Biochemist: The target is a DUF2726 domain-containing protein from Avibacterium paragallinarum, possibly just one domain of it. Where does our 71-residue minibinder sit?

Target: MNHSEQRLFQKLKMSFPDYYIFPQIPFSCIATPKQYNQKLFWKINQKRVDFLLCNQQLEALLIIELDGPIHKSKKQSDKERDKFFKCIGLNTLRIDVEALKALDLETLKKQVWEKIKN

Starting binder: MEEKINILDNNFRALESLFESMVEAFKGSEKEKELEKIFKEFKELIKQDPDARRNPDKLKELADQMQKVVS

Modelled complex:
Amino acid sequence: MNHSEQRLFQKLKMSFPDYYIFPQIPFSCIATPKQYNQKLFWKINQKRVDFLLCNQQLEALLIIELDGPIHKSKKQSDKERDKFFKCIGLNTLRIDVEALKALDLETLKKQVWEKIKN
Amino acid sequence: MEEKINILDNNFRALESLFESMVEAFKGSEKEKELEKIFKEFKELIKQDPDARRNPDKLKELADQMQKVVS
Repeated sequence: MNHSEQRLFQKLKMSFPDYYIFPQIPFSCIATPKQYNQKLFWKINQKRVDFLLCNQQLEALLIIELDGPIHKSKKQSDKERDKFFKCIGLNTLRIDVEALKALDLETLKKQVWEKIKN
Repeated sequence: MEEKINILDNNFRALESLFESMVEAFKGSEKEKELEKIFKEFKELIKQDPDARRNPDKLKELADQMQKVVS
């Protein structure tokens, strides 16, 4: 992981000590063949999420993505990806790398729980 | 649609990729060797008992060990 990803990982571990945090997870770990259409599967099967939050039963709760400074050209692709996972019941929390250093743990907890619920 | 995704049950090859991703994420750090040891234990578990993915307690123990290493 790069330095920014390591920083977010540590904040997630500190905020959620009783949860699992998995970095750089392939889509195949969280989506099943019955949830894919064939065309969409060919486009996304090589991709990874930055972090996956799981409860103690190892059920997926939230995808967490760290957005870098060059995400303008990827906005549409990100929206399609987030919509796909939302359709299978898994929301995505996106955090700007520029906001990461000032992001306190209580704010992170609130953002995570709000996104899980909605 | 309301089904919860359990990563231990979803796909056996995906589970191996999950543990491998933990090792790759910390490659070059002081934690790499411990994570590799746990990943080796996962591979030995599956080799000795092909139905081990049907035993979530042992797989959860390995996931717990990896989370403890990176805490």

Structural biologist: Across a surface running from target M1 and F9, over the Y20–P23 strand and C29, to the Q56–A60 loop and I88. Every structure and every effect on binding here is computed, not measured.

Biochemist: Describe how the A25M, F26Y, K60M variant binds compared with the starting design.

Structural biologist: Much more weakly, by prediction. Originally, binder A25 and F26 touch target M1, and K60 hydrogen-bonds to target Y20 and Q56. The variant has no reliable placement, so its contacts cannot explain the loss.

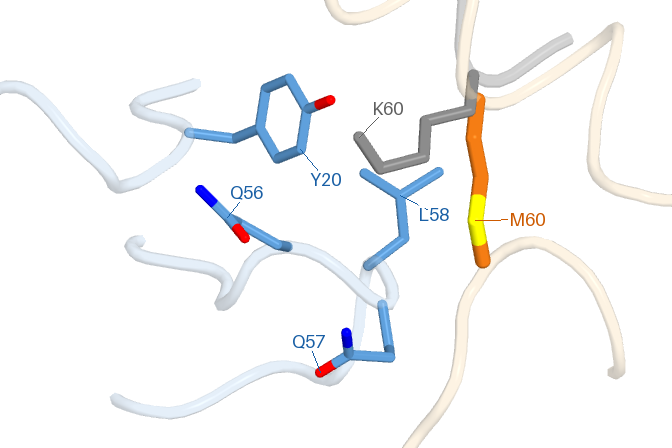
K60M beside target Y20, Q56 and L58, with the old side chain gray, the new orange and target residues blue. Throughout, dashed lines are the polar contacts of just the one model drawn; the discussion ignores those that don't recur across predictions.

Biochemist: Do I5Y, L18E and S71D tighten binding?

Structural biologist: No, predicted binding is far weaker. The binder shifts, and position 5 leaves target I30 and I88 for T32. E18 puts charge against target F22 and I25, probably a cost that D71's salt bridge to target K13 cannot repay.

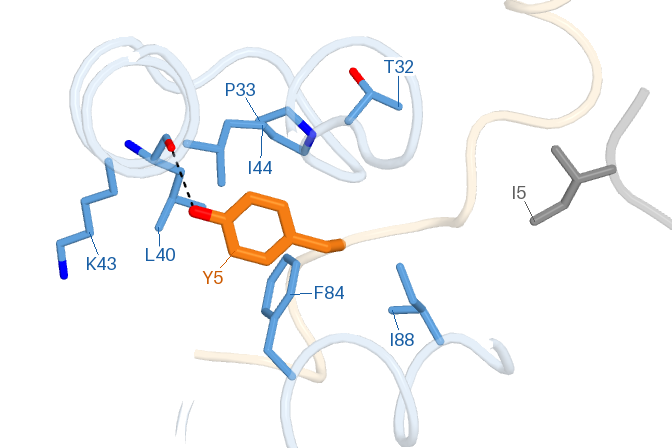
I5Y near target T32 and I88, with the old binder overlaid on the new pose.

Biochemist: Tighter or looser after I5V, N6L and A25W?

Structural biologist: Looser, in the prediction. Tryptophan reaches more of the target, including F9 and F51, but the binder moves, and all three positions lose their hydrogen bonds to the target backbone. The extra bulk may displace it.

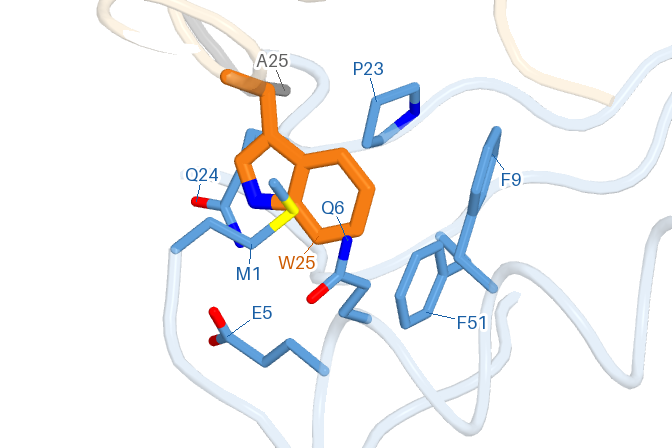
A25W among target M1, F9, P23 and F51.

Biochemist: Which way do I5R and A25V move binding?

Structural biologist: Toward a weaker predicted grip. R5 keeps the backbone bond to target A60 but loses I88, a greasy partner ill suited to charge. V25 lacks alanine's backbone bond to target M1.

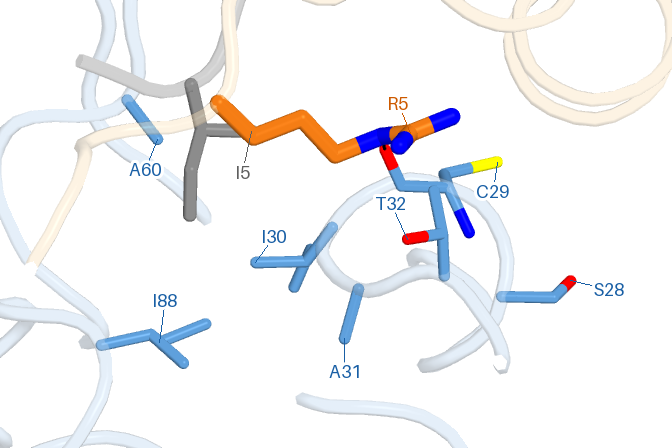
I5R near target I30, A60 and I88.

Biochemist: True or false: K4Q with N6D weakens binding.

Structural biologist: True, as modelled. Both positions let go of the target, and binder I5 and I7 lose their backbone bonds to target A60 and L58. Removing a positive charge and adding a negative one near target E59 plausibly releases this loop.

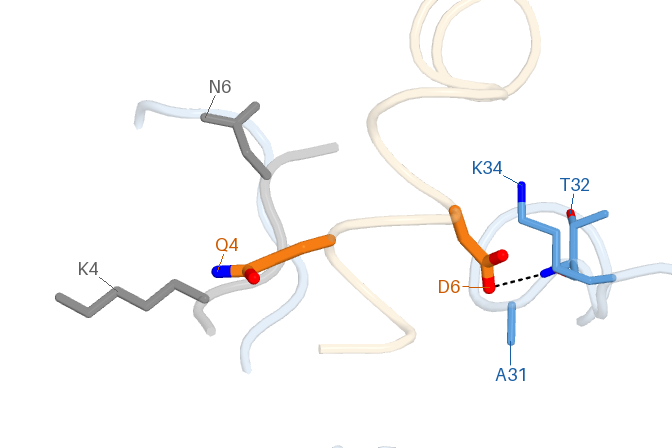
N6D and K4Q with target A31, T32 and K34, the old binder overlaid on the new pose.

Biochemist: How does the E3S, S17E variant compare?

Structural biologist: It is predicted to bind more tightly and becomes the best design so far, so both substitutions stay. Serine 17 only grazed target P26 and C29; the longer glutamate hydrogen-bonds to target S28. Position 3, previously free, just brushes target I88. Either change could contribute.

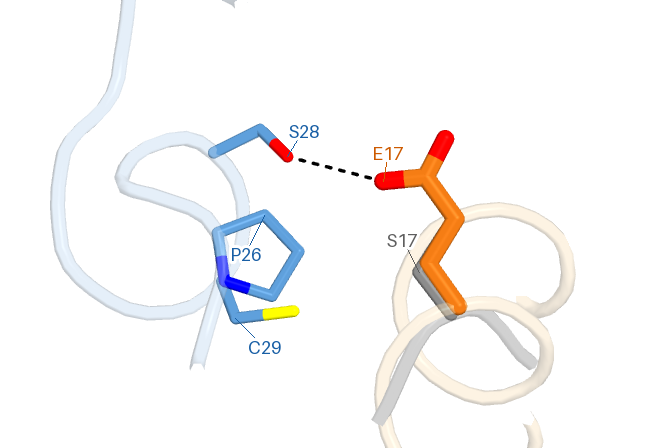
S17E beside target P26, S28 and C29.

Biochemist: Does adding L8F and A25N give tighter binding?

Structural biologist: No, it is computed to be far weaker. F8 rests on target L58 as leucine did. N25 trades target M1 for a hydrogen bond to the P23 backbone, while binder S21 and Q67 lose bonds to target Q24 and K13. Asparagine may fit this close approach poorly.

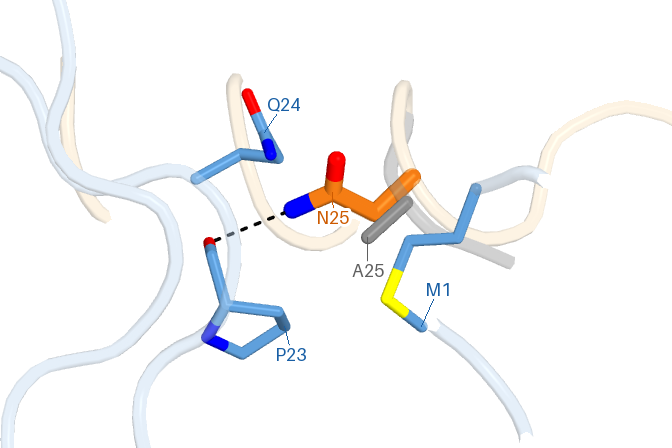
A25N beside target M1, P23 and Q24.

Biochemist: Tighter or looser after F26H and A63P?

Structural biologist: Much looser, by prediction. The smaller, more polar H26 keeps target F9 but loses M1. Position 63 moves from target Y20 to F22 and L58, and proline may distort its helix.

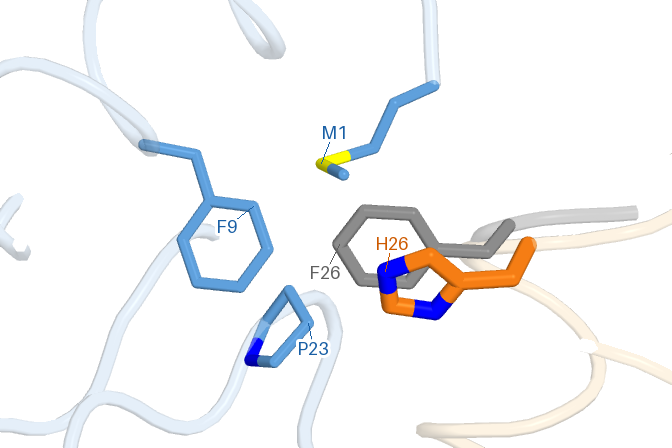
F26H near target M1, F9 and P23.

Biochemist: Do L18E, A63G and Q67E strengthen or weaken it?

Structural biologist: They weaken predicted binding greatly, leaving no trustworthy pose. Binder L18 had covered target F22 and I25, A63 had touched Y20, and Q67 had hydrogen-bonded to K13 and the I21 backbone. Glutamate lacks glutamine's hydrogen-bond donor and glycine destabilizes helices, but the cause is unresolved.

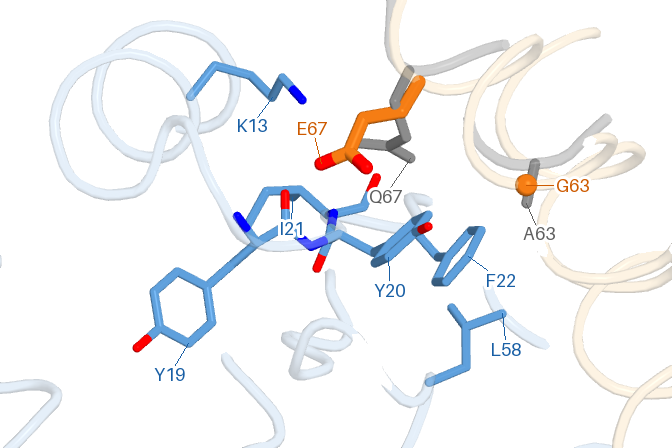
Q67E and A63G near target K13, Y20 and I21, with the variant overlaid on the earlier pose.

Biochemist: True or false: A14E, S21D and F26L make a weaker binder.

Structural biologist: True, far weaker in the model, again without a dependable placement. The changes put charge near target C29, replace a serine bonded to target Q24 and R48, and remove the ring against target M1 and F9. Their effects cannot be separated.

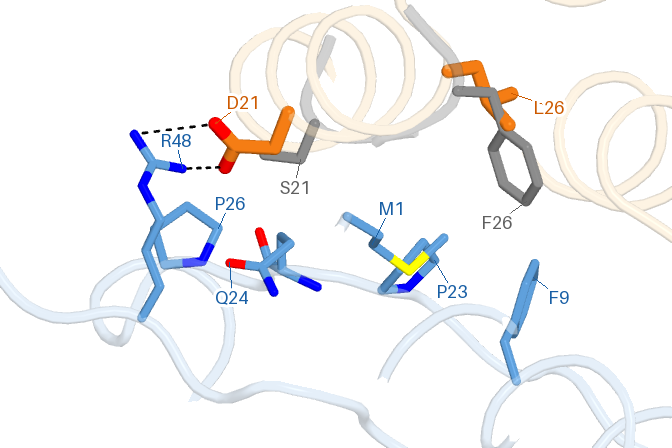
S21D and F26L with target M1, F9, Q24 and R48.

Biochemist: Describe binding with M1N and S21N.

Structural biologist: Tighter, by prediction, and both carry forward in the best design so far. Binder position 1 stays off the target. N21 keeps serine's bond to the target Q24 backbone but drops R48. Binder N6 gains contact with target E59, and E17 swaps its S28 bond for contact with target P26. These rearrangements don't clearly explain the gain.

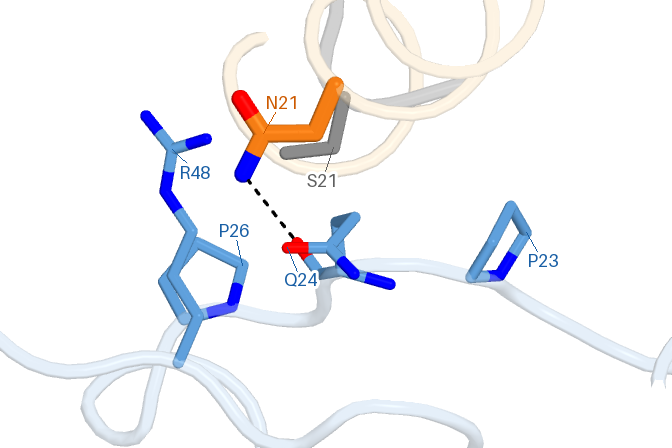
S21N beside target Q24, P26 and R48.

Biochemist: Does the I5L, S71N variant bind more tightly than that?

Structural biologist: No, expected binding is much weaker. Leucine keeps target I88 and L90 but no longer nestles against I30, so side-chain shape may matter. N71 engages target K13, but binder Q67 loses its bond there and binder K31 comes close, risking repulsion.

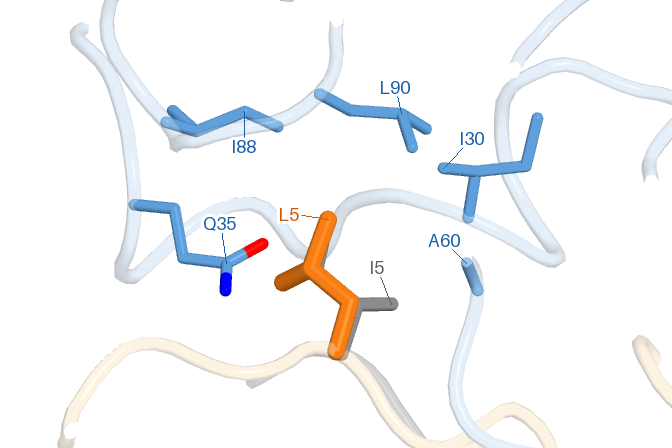
I5L among target I30, A60, I88 and L90.

Biochemist: Tighter or looser after N6Y and E17S?

Structural biologist: Far looser, as computed. Y6 hydrogen-bonds to target E59 in place of the Q57 backbone. The short S17 hardly reaches target P26, and binder N21 loses its bond to target Q24. Both regions may be less well seated.

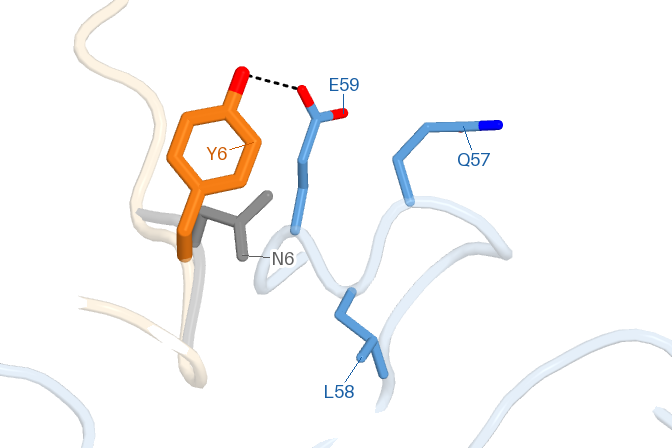
N6Y beside target Q57, L58 and E59.

Biochemist: Which way does binding go with I5V and N21A?

Structural biologist: Neither; predicted binding is about equal, and the pair is not kept. Valine, branched like isoleucine, retains target I30 and A60 while losing I88 and L90. A21 gives up the bond to target Q24, which therefore seems dispensable here.

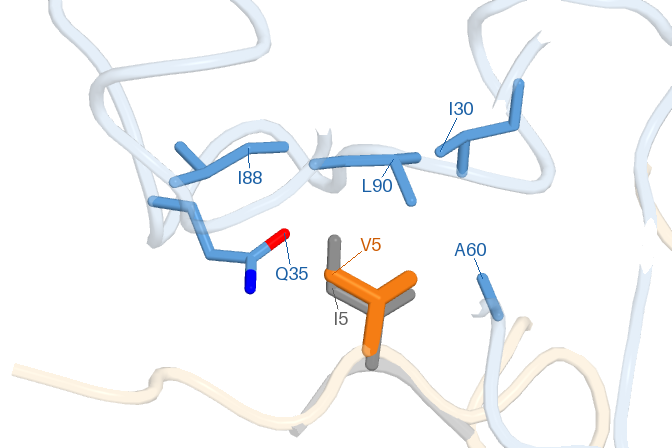
I5V near target I30, A60, I88 and L90.

Biochemist: True or false: L18S with M22F weakens binding.

Structural biologist: True, and the predicted drop is large. Serine offers target F22 and I25 little hydrophobic surface and loses C29. Binder F22 adds contact with target F9, but may crowd binder A25, which loses target P23 and its bond to target M1.

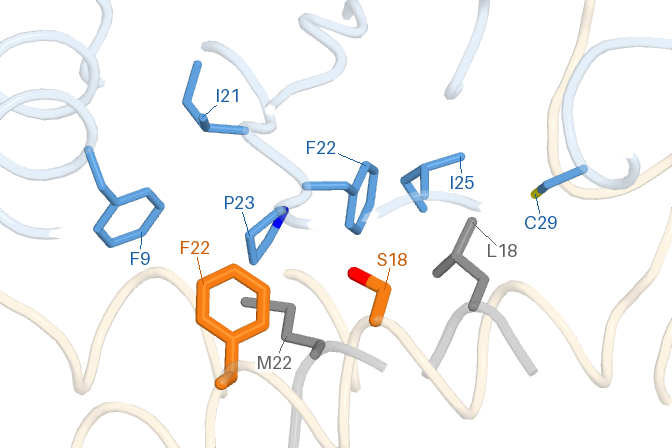
L18S and M22F with target F9, F22, P23, I25 and C29.

Biochemist: How does the I5V, A14H, K60R variant compare?

Structural biologist: It binds much more weakly in the prediction. V5 sits as in the neutral step, which points toward the other changes. H14 adds a bond to the target S28 backbone, but binder N10 loses target C29, perhaps through crowding. R60 exchanges target Y20 and L58 for the Q56 backbone.

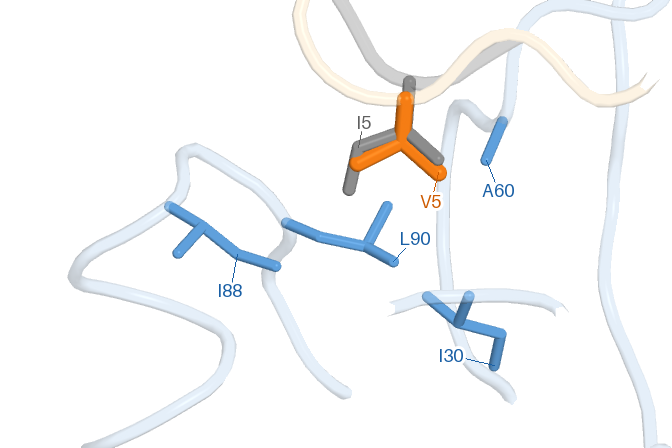
I5V with target I30, A60, I88 and L90.

Biochemist: Do K4R and N21I tighten binding?

Structural biologist: No, modelled binding is far weaker, and the pose is too uncertain to read. R4 preserves the charge that sat by target E59. I21 puts a branched, greasy group where asparagine bonded to target Q24, a possible misfit.

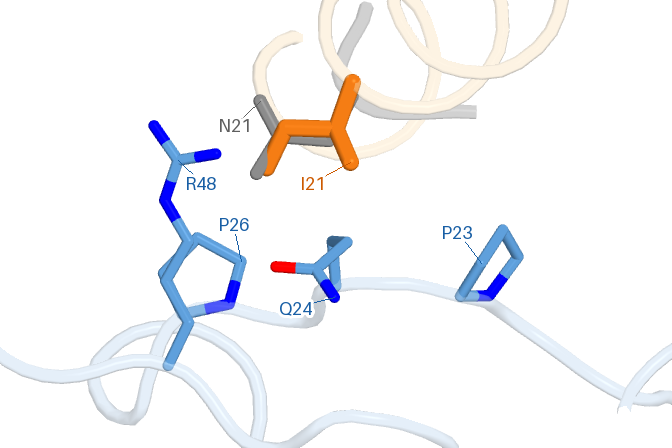
N21I near target Q24, P26 and R48.

Biochemist: Tighter or looser after E17D and K60N?

Structural biologist: Much looser, by prediction. D17 leaves target P26. N60 makes hydrogen bonds to target Y20 and Q56 but no longer lies against Y20 and L58. Both side chains are shorter, so lost reach is a reasonable explanation.

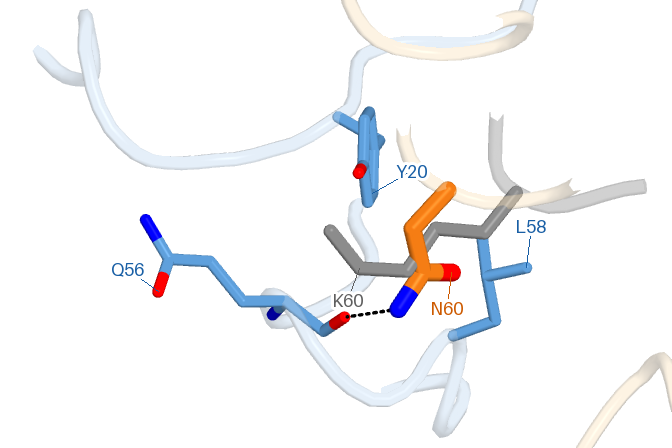
K60N beside target Y20, Q56 and L58.

Biochemist: Do L18M, K60R and L62Y strengthen or weaken it?

Structural biologist: They strengthen predicted binding, and all three stay. Flexible, hydrophobic M18 keeps leucine's partners, target F22, I25 and C29, while binder L15 and F19 gain target L58 and F22. R60 leaves target Y20 and lies along Q57 and L58; position 62 remains off the target. Better nonpolar packing may be responsible, though no substitution is isolated.

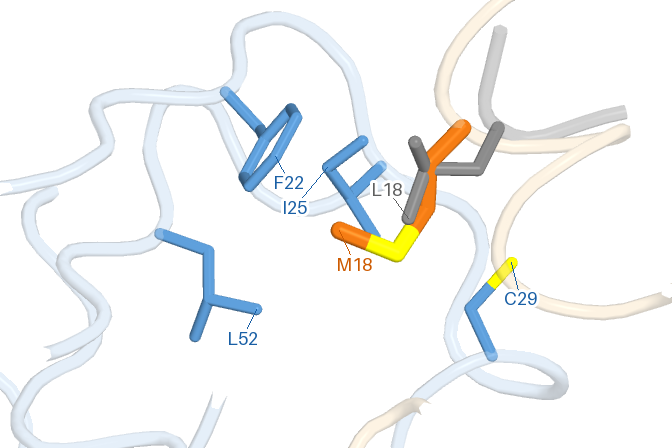
L18M among target F22, I25, C29 and L52.

Biochemist: Which design is best overall?

Structural biologist: That one, carrying M1N, E3S, S17E, L18M, S21N, K60R and L62Y. It has a confidently modelled interface and is predicted to bind far more tightly than the start.

Final binder: NESKINILDNNFRALEEMFENMVEAFKGSEKEKELEKIFKEFKELIKQDPDARRNPDKLREYADQMQKVVS

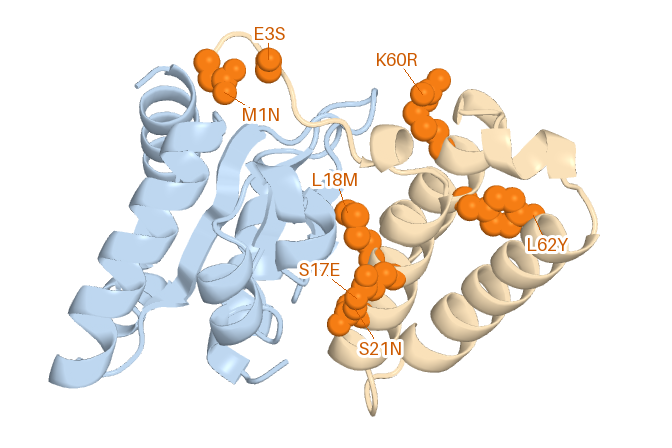
The final complex, target pale blue and binder pale orange, with side chains changed from the start as orange spheres.

Biochemist: So what does this target want?

Structural biologist: Since substitutions come in groups, these preferences are inferences. The predictions favor a loop held by backbone bonds from binder I5 and I7 to target A60 and L58. Position 5 suits isoleucine, or apparently valine, against target I30. K4 pairs with target E59, and N6 bonds to the Q57 backbone.

Along the first helix, they favor glutamate's reach at 17, leucine or methionine at 18, and hydrophobic F19 and M22 over target F22. Position 21 accepts serine, alanine or asparagine, which bonds to target R48 in the final model. Small A25 and aromatic F26 fit against target M1. On the last helix, a long lysine or arginine at 60 reaches target L58, A63 and D64 meet target Y20, and Q67 bonds to target K13 and I21.

The predictions disfavor variants with anything larger than alanine at 25, a polar residue at 18, charge or a ring at 5, bulk at 14, or proline or glycine at 63. A new hydrogen bond or salt bridge seems a poor trade when it costs existing packing or backbone pairing.